Researcher: The target is a dinitrogenase iron-molybdenum cofactor biosynthesis domain-containing protein from Spirochaetota: MKTAITIWNGRVAPVFDVARQCLLIENESRLEVPIPDGSAAFKASFFGDHSVSRVLCGAISREYENALVVSGIEVISFIAGPLEQVLDAWRAGNLVQAHFSMPGCGCRRRRCRNRGQGHSLNR

The starting nanobody is: QVQLVESGGGLVQAGGSLRLSCAASGNILRIILVGWYRQTPGSQRELVATIEGDGGFDAGNTNYVDSVKGRFTISGDNAKNTVYLQMSSLKPEDTAVYYCNLFDFDPSVGELDEYWGQGTQVTVSS

A model of the two together, with the target as the first chain:
Amino acid sequence: MKTAITIWNGRVAPVFDVARQCLLIENESRLEVPIPDGSAAFKASFFGDHSVSRVLCGAISREYENALVVSGIEVISFIAGPLEQVLDAWRAGNLVQAHFSMPGCGCRRRRCRNRGQGHSLNR
Amino acid sequence: QVQLVESGGGLVQAGGSLRLSCAASGNILRIILVGWYRQTPGSQRELVATIEGDGGFDAGNTNYVDSVKGRFTISGDNAKNTVYLQMSSLKPEDTAVYYCNLFDFDPSVGELDEYWGQGTQVTVSS
């Protein structure tokens, strides 16, 4: 499974729609790759060409999110913070967003899905 | 709709200082990102500095392009819906049109709306 995280200056990029760099992660490998300018469909194609199955990002418009989802890419959005802290939280199965930074929770469902139930780890 | 109006540009000698202001007006719902870009003729707009919104113009999550770190400071005033760029130790290379940019999130439709000001000229003479 390959994951892309949109980044800027050592942080998760605040807005996916205009992010210019991402970090590709597969197992222990990490690679920074520029994101080309383009339509939502073009960016979804870019991630598909890199075999990305999941995107972690900041805010994302419905248009861009829909393009990723239609291409079979899982989107985990409205994530903020320093890249390494976000990666550590994600690897620990403890990636959560601040409740106050997610207006319209019912529109997305992702915050509600992650609310402390957690991915129970089989140790 | 949101409107952004920049002010504070002008002519300044190298080594001088300027403070740019960007006043936001209109129906702001939830600020995701606000910041400053600059552009010289024949070039693309360059990101200068940003504040990640946390429901306002809080300066807690700021980022800068390397060429301005230590010289420029971005800050905000939630009571005035205004973001500032304090520029010091100005260099001729900082000569550009400076634009304010804001992303507002409309939770009712899940849309991000991007707004730009008209720009303010900064000219740094050697």

Modeller: All structures and outcomes here are computed predictions, with no experimental confirmation.

Researcher: Does G110S, numbering sequentially along the chain, make this binder stickier?

Modeller: No, it is predicted to be about equally sticky. Like glycine, serine at this CDR3 position only grazes target R62, so its hydroxyl seems to add little. The starting design remains the incumbent, our best so far.

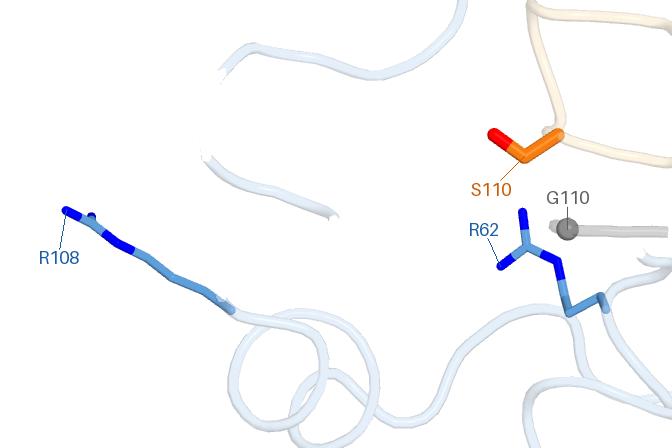
G110S, with the old residue in gray, the new in orange, and target R62 and R108 in blue. Each close-up shows one of several predicted models, with close polar atoms joined by dashes; only those that persist from model to model count as bonds in the text.

Researcher: Does the P107N/L112F mutant gain or lose affinity?

Modeller: It loses predicted affinity and is dropped. In CDR3, position 107 loses its faint touch on target P103. Leucine 112 lies against target A59, I60 and S61, whereas phenylalanine keeps only I60. The binder shifts, shedding contacts with target R11, V15 and V18. The ring may be too bulky, but neither substitution is isolated.

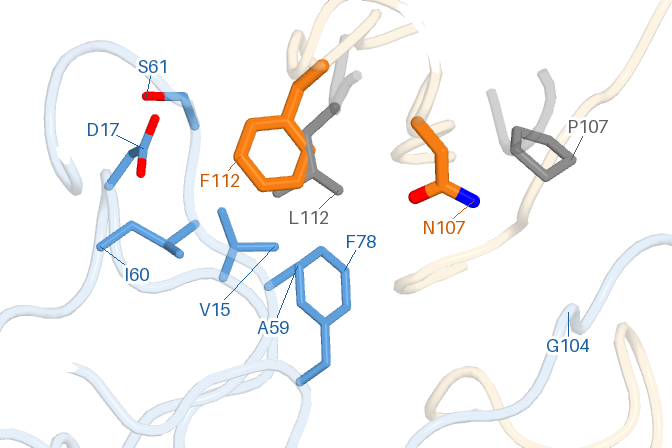
P107N/L112F with target residues including A59, I60 and S61.

Researcher: Up, down or flat: binding after F105M/L112A?

Modeller: Flat, as modelled, so the incumbent stays. The binder sits differently: CDR3 position 105 leaves target F78 and just brushes target C105, while alanine 112 moves from target residues 59–61 onto F78. That exchange may compensate.

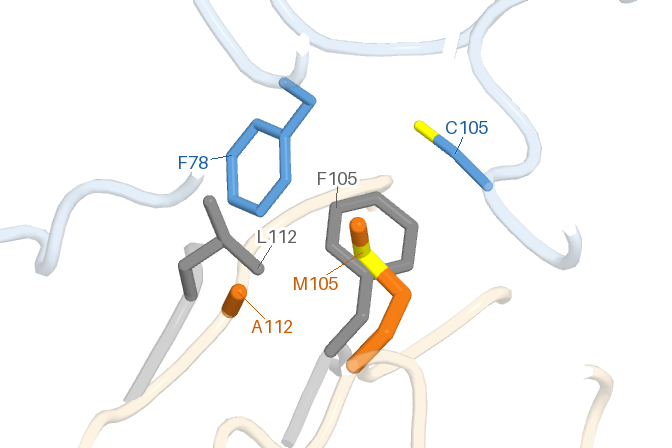
F105M/L112A with target F78 and C105, the old binder overlaid on the new pose.

Researcher: Does R30Q/I32V undermine what the incumbent does well?

Modeller: No, it is predicted to keep pace, and is not adopted. In CDR1, glutamine rests on target F100, which arginine only skims, and valine preserves isoleucine's contact with target A59. Binder P107 also gains target S101, yet the extra packing brings no clear benefit.

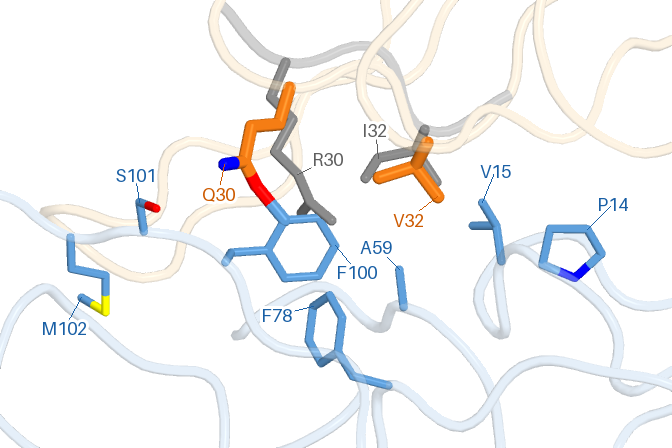
R30Q/I32V with target residues including A59, F100 and S101.

Researcher: Can you tell me whether L29H damages the interface?

Modeller: It likely benefits predicted binding, and this mutant becomes the incumbent. Neither residue at this CDR1 position touches the target consistently. The pose shifts, but the contacts don't explain the gain.

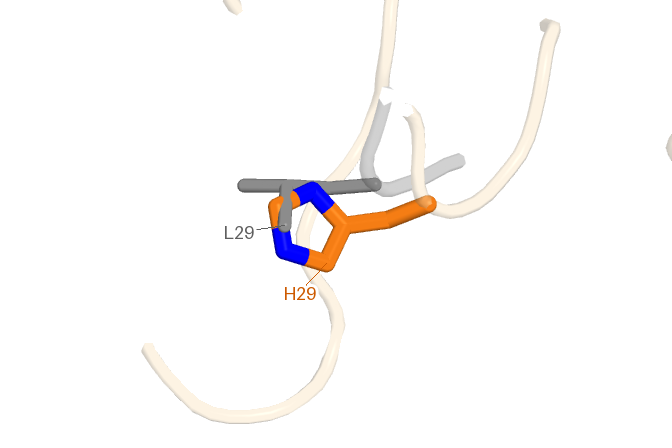
L29H, with no target residue near enough to draw.

Researcher: Does H29L/E52A make the binder stickier?

Modeller: No, less sticky in the prediction, so we keep the incumbent. Position 29 still has no stable contact. In CDR2, alanine retains target P14 but loses glutamate's salt bridge to target R11, and binder I32 slips off target A59. Undoing the helpful L29H could itself explain the decline, so the salt bridge's value is unclear.

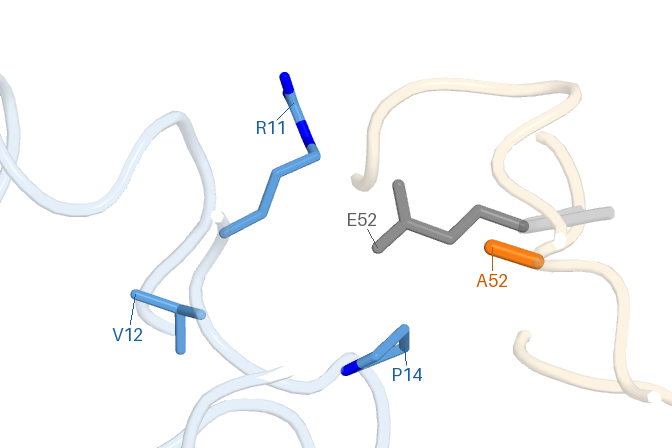
E52A with target R11, V12 and P14.

Researcher: Tell me whether F105N gains or loses affinity.

Modeller: It loses computed affinity and is discarded. Phenylalanine nestles against target F78 and F100; asparagine instead hydrogen-bonds to the backbone of target G104 in another pose. That bond probably cannot repay the lost aromatic packing.

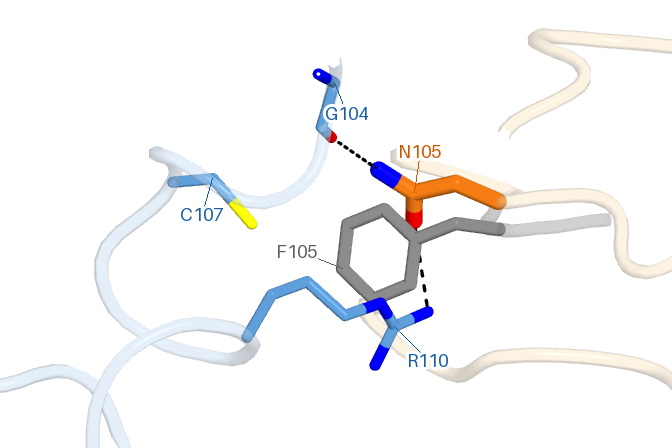
F105N with target G104, C107 and R110, the old binder overlaid on the new pose.

Researcher: Is binding up, down or flat after T50I/F105R?

Modeller: Predicted flat, leaving the incumbent in place. The binder reorients, and CDR2 position 50 trades target W8 for P14. Arginine 105, like asparagine, exchanges target F78 and F100 for the G104 backbone. Isoleucine's hydrophobic packing might offset that loss, or arginine might simply be better tolerated.

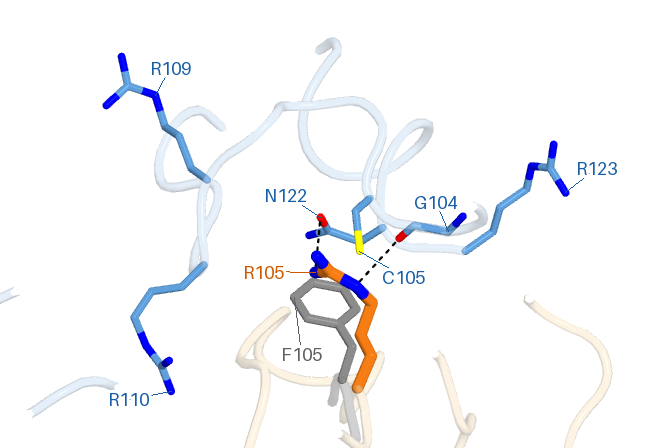
F105R with target residues including G104, C105 and R109, the old binder overlaid on the new pose.

Researcher: Does I32F/P107S undermine the incumbent's strengths?

Modeller: Yes, predicted binding falls sharply, and both are dropped. Position 32 leaves target A59 for F78, M102, G104 and C105, while serine loses proline's light touch on target S101. The shifted binder makes new framework contacts with target D37 and N9 but loses existing ones with W8, N9 and R11. A larger side chain may gain neighbours at the wider interface's expense.

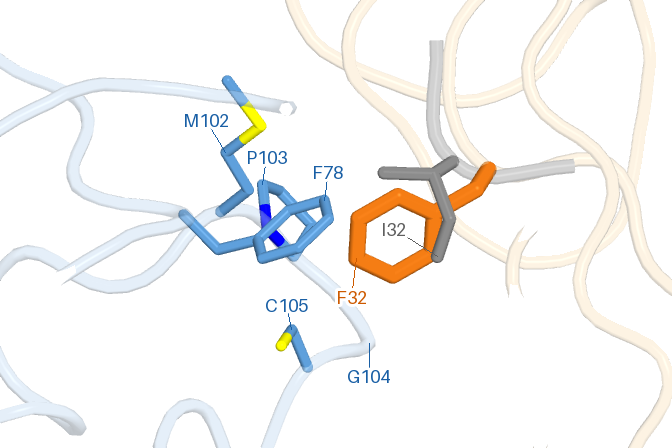
I32F with target residues including F78, M102 and C105, the old binder overlaid on the new pose.

Researcher: Would F103I damage the interface?

Modeller: Yes, binding is expected to suffer greatly, so phenylalanine stays. This CDR3 ring covers target V15 and V18, whereas isoleucine finds no lasting contact and the binder sits differently. Hydrophobicity alone seems insufficient.

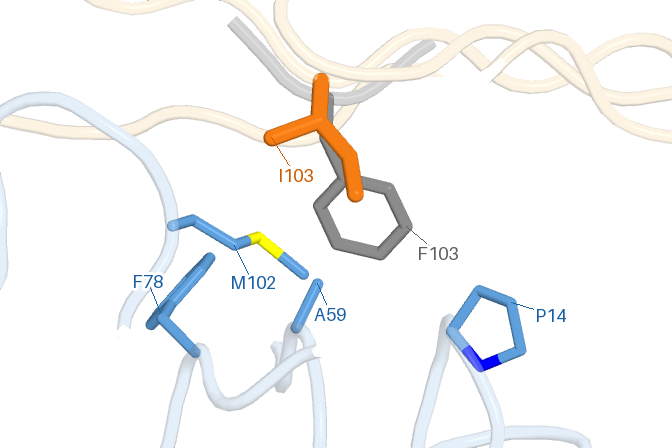
F103I with target P14, A59, F78 and M102, the old binder overlaid on the new pose.

Researcher: Is the I32K/G53S mutant stickier?

Modeller: No, it is modelled as far less sticky and set aside. Lysine swaps isoleucine's packing on target A59 for a hydrogen bond to the backbone of target P103. CDR2 position 53 has no stable contact either way. The binder gains contacts with target V18, R20 and D37 while losing others with W8, R11 and P14. A charge may suit this nonpolar spot poorly, though serine could also strain its loop.

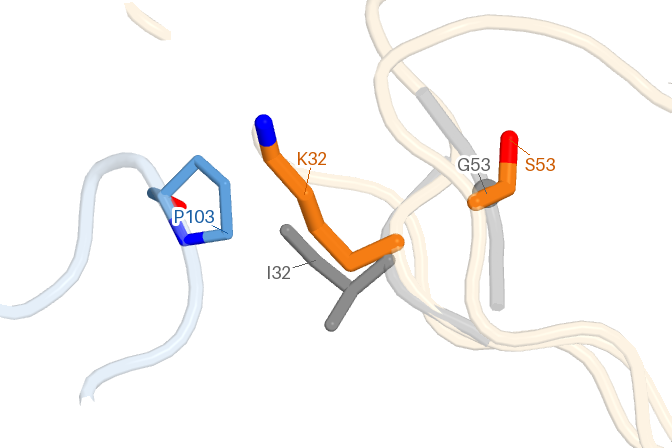
I32K/G53S with target P103, the old binder overlaid on the new pose.

Researcher: Does G110T gain or lose affinity?

Modeller: Neither; predicted affinity is about unchanged, and glycine stays. Threonine turns a glancing contact with target R62 into a hydrogen bond. Such bonds compete with water, which may cancel the benefit.

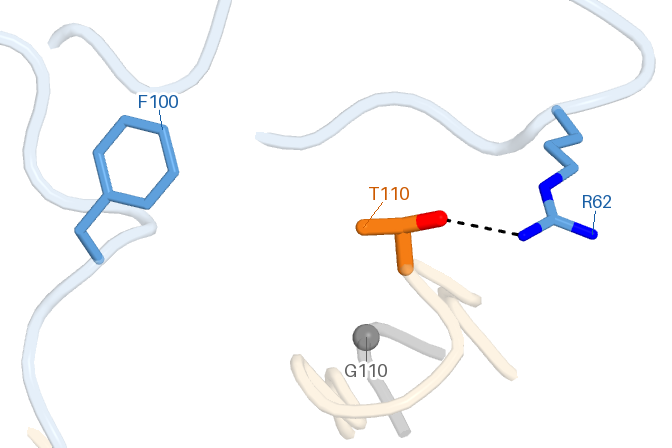
G110T with target R62 and F100.

Researcher: Up, down or flat after F103L?

Modeller: Far down in predicted binding, so the incumbent stands. Phenylalanine sits on target V15 and V18, but the leucine mutant cannot be placed reliably. With isoleucine also faring badly, the ring's reach and flat shape probably matter.

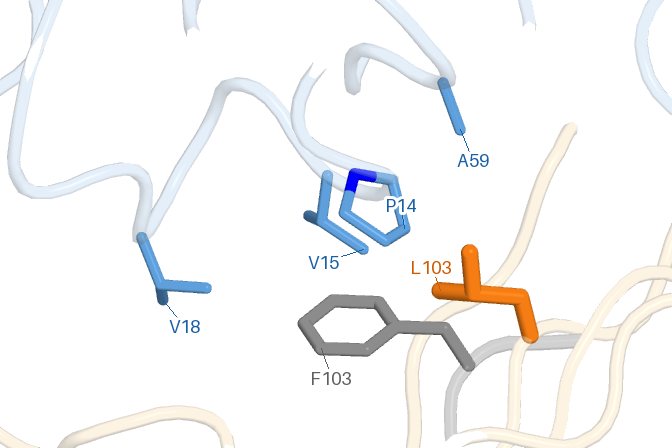
F103L with target P14, V15, V18 and A59.

Researcher: Does E52D undermine the incumbent?

Modeller: No, it is predicted to build on it, and is carried forward with L29H. The shorter aspartate keeps the negative charge and the contact with target P14, but gives up the salt bridge to target R11. That bridge appears dispensable; the pose shifts, and no contact accounts for the gain.

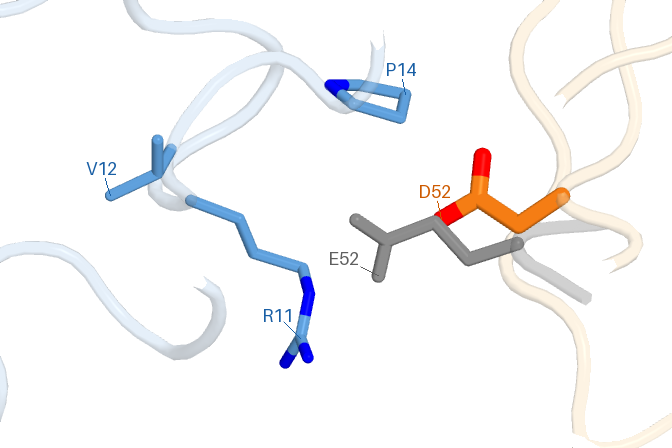
E52D with target R11, V12 and P14.

Researcher: Can you say whether F105M alone damages the interface?

Modeller: Yes, modelled binding likely suffers, so it is not kept. Methionine holds target F78 but exchanges F100 for C105. Binder R30 gains a hydrogen bond to the backbone of target P103, while binder I32 and P107 lose target A59 and F100, respectively. A flexible chain seems to span the target's two rings less well than phenylalanine.

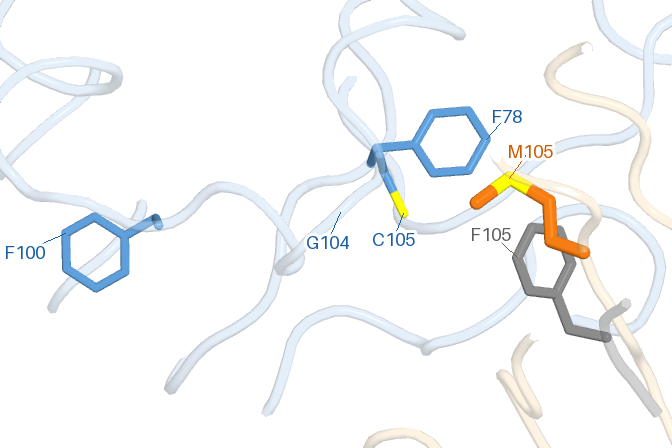
F105M with target F78, F100, G104 and C105.

Researcher: Does P107W/E111D make the binder stickier?

Modeller: Yes, stickier by prediction, and it becomes the incumbent. Proline rests on target F100, while the broader tryptophan lies against S101 and M102. Also in CDR3, glutamate 111 by now only grazes target R62; aspartate packs against it and hydrogen-bonds to its backbone. Binder I32 adds target F100, and binder L112 adds target V15. The fit seems snugger, though neither substitution can take sole credit.

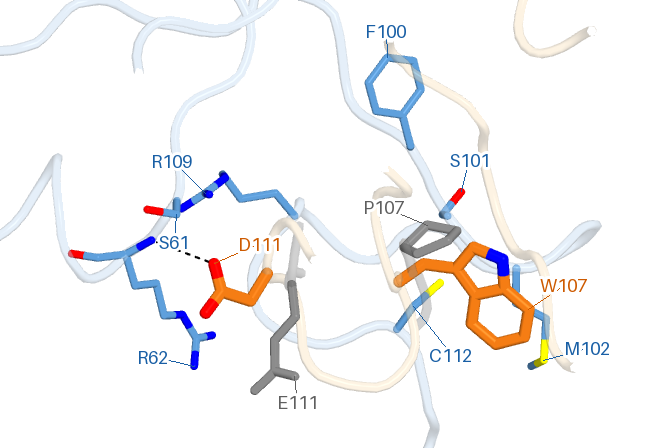
P107W/E111D with target residues including R62, S101 and M102, the old binder overlaid on the new pose.

Researcher: Tell me whether F105N/L112M gains or loses affinity.

Modeller: It loses a great deal of predicted affinity and is rejected. Asparagine abandons target F78 and F100, scarcely reaching G104. Methionine moves to target F78 and C105, leaving leucine's site on V15, A59, I60 and S61. Disturbing both hydrophobic anchors probably explains the different pose.

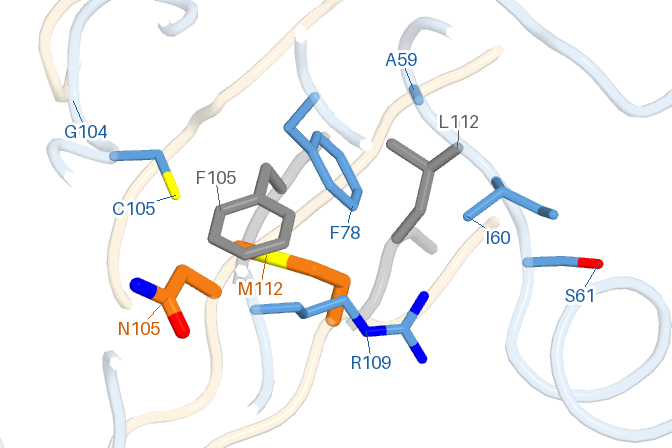
F105N/L112M with target residues including A59, I60, F78 and G104.

Researcher: Which design is best overall?

Modeller: L29H/E52D/P107W/E111D, predicted to bind far better than the start, with a confidently modelled interface: QVQLVESGGGLVQAGGSLRLSCAASGNIHRIILVGWYRQTPGSQRELVATIDGDGGFDAGNTNYVDSVKGRFTISGDNAKNTVYLQMSSLKPEDTAVYYCNLFDFDWSVGDLDEYWGQGTQVTVSS

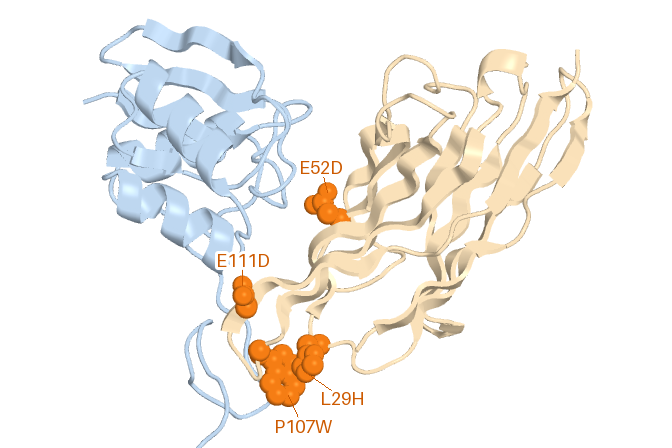
The final complex, with the target pale blue, the binder pale orange and the substituted side chains as orange spheres.

Researcher: What does this target want from a binder?

Modeller: The predictions favor a well-fitted hydrophobic core: binder F103 on target V15 and V18, and binder F105 across target F78 and F100. Paired substitutions suggest a modest aliphatic residue at binder position 32, beside target A59, and leucine at 112, along target residues 59–61. Around that core, they favor binder W107 and D111 together, against target S101, M102 and R62, a short acidic D52 by target P14, and binder H29 for reasons unexplained.

They argue against aliphatic replacements for binder F103 and, less certainly, bulk or charge at 32. Replacing binder F105 breaks even only alongside another substitution and in a different pose. Avoid trading well-fitted packing for an isolated hydrogen bond.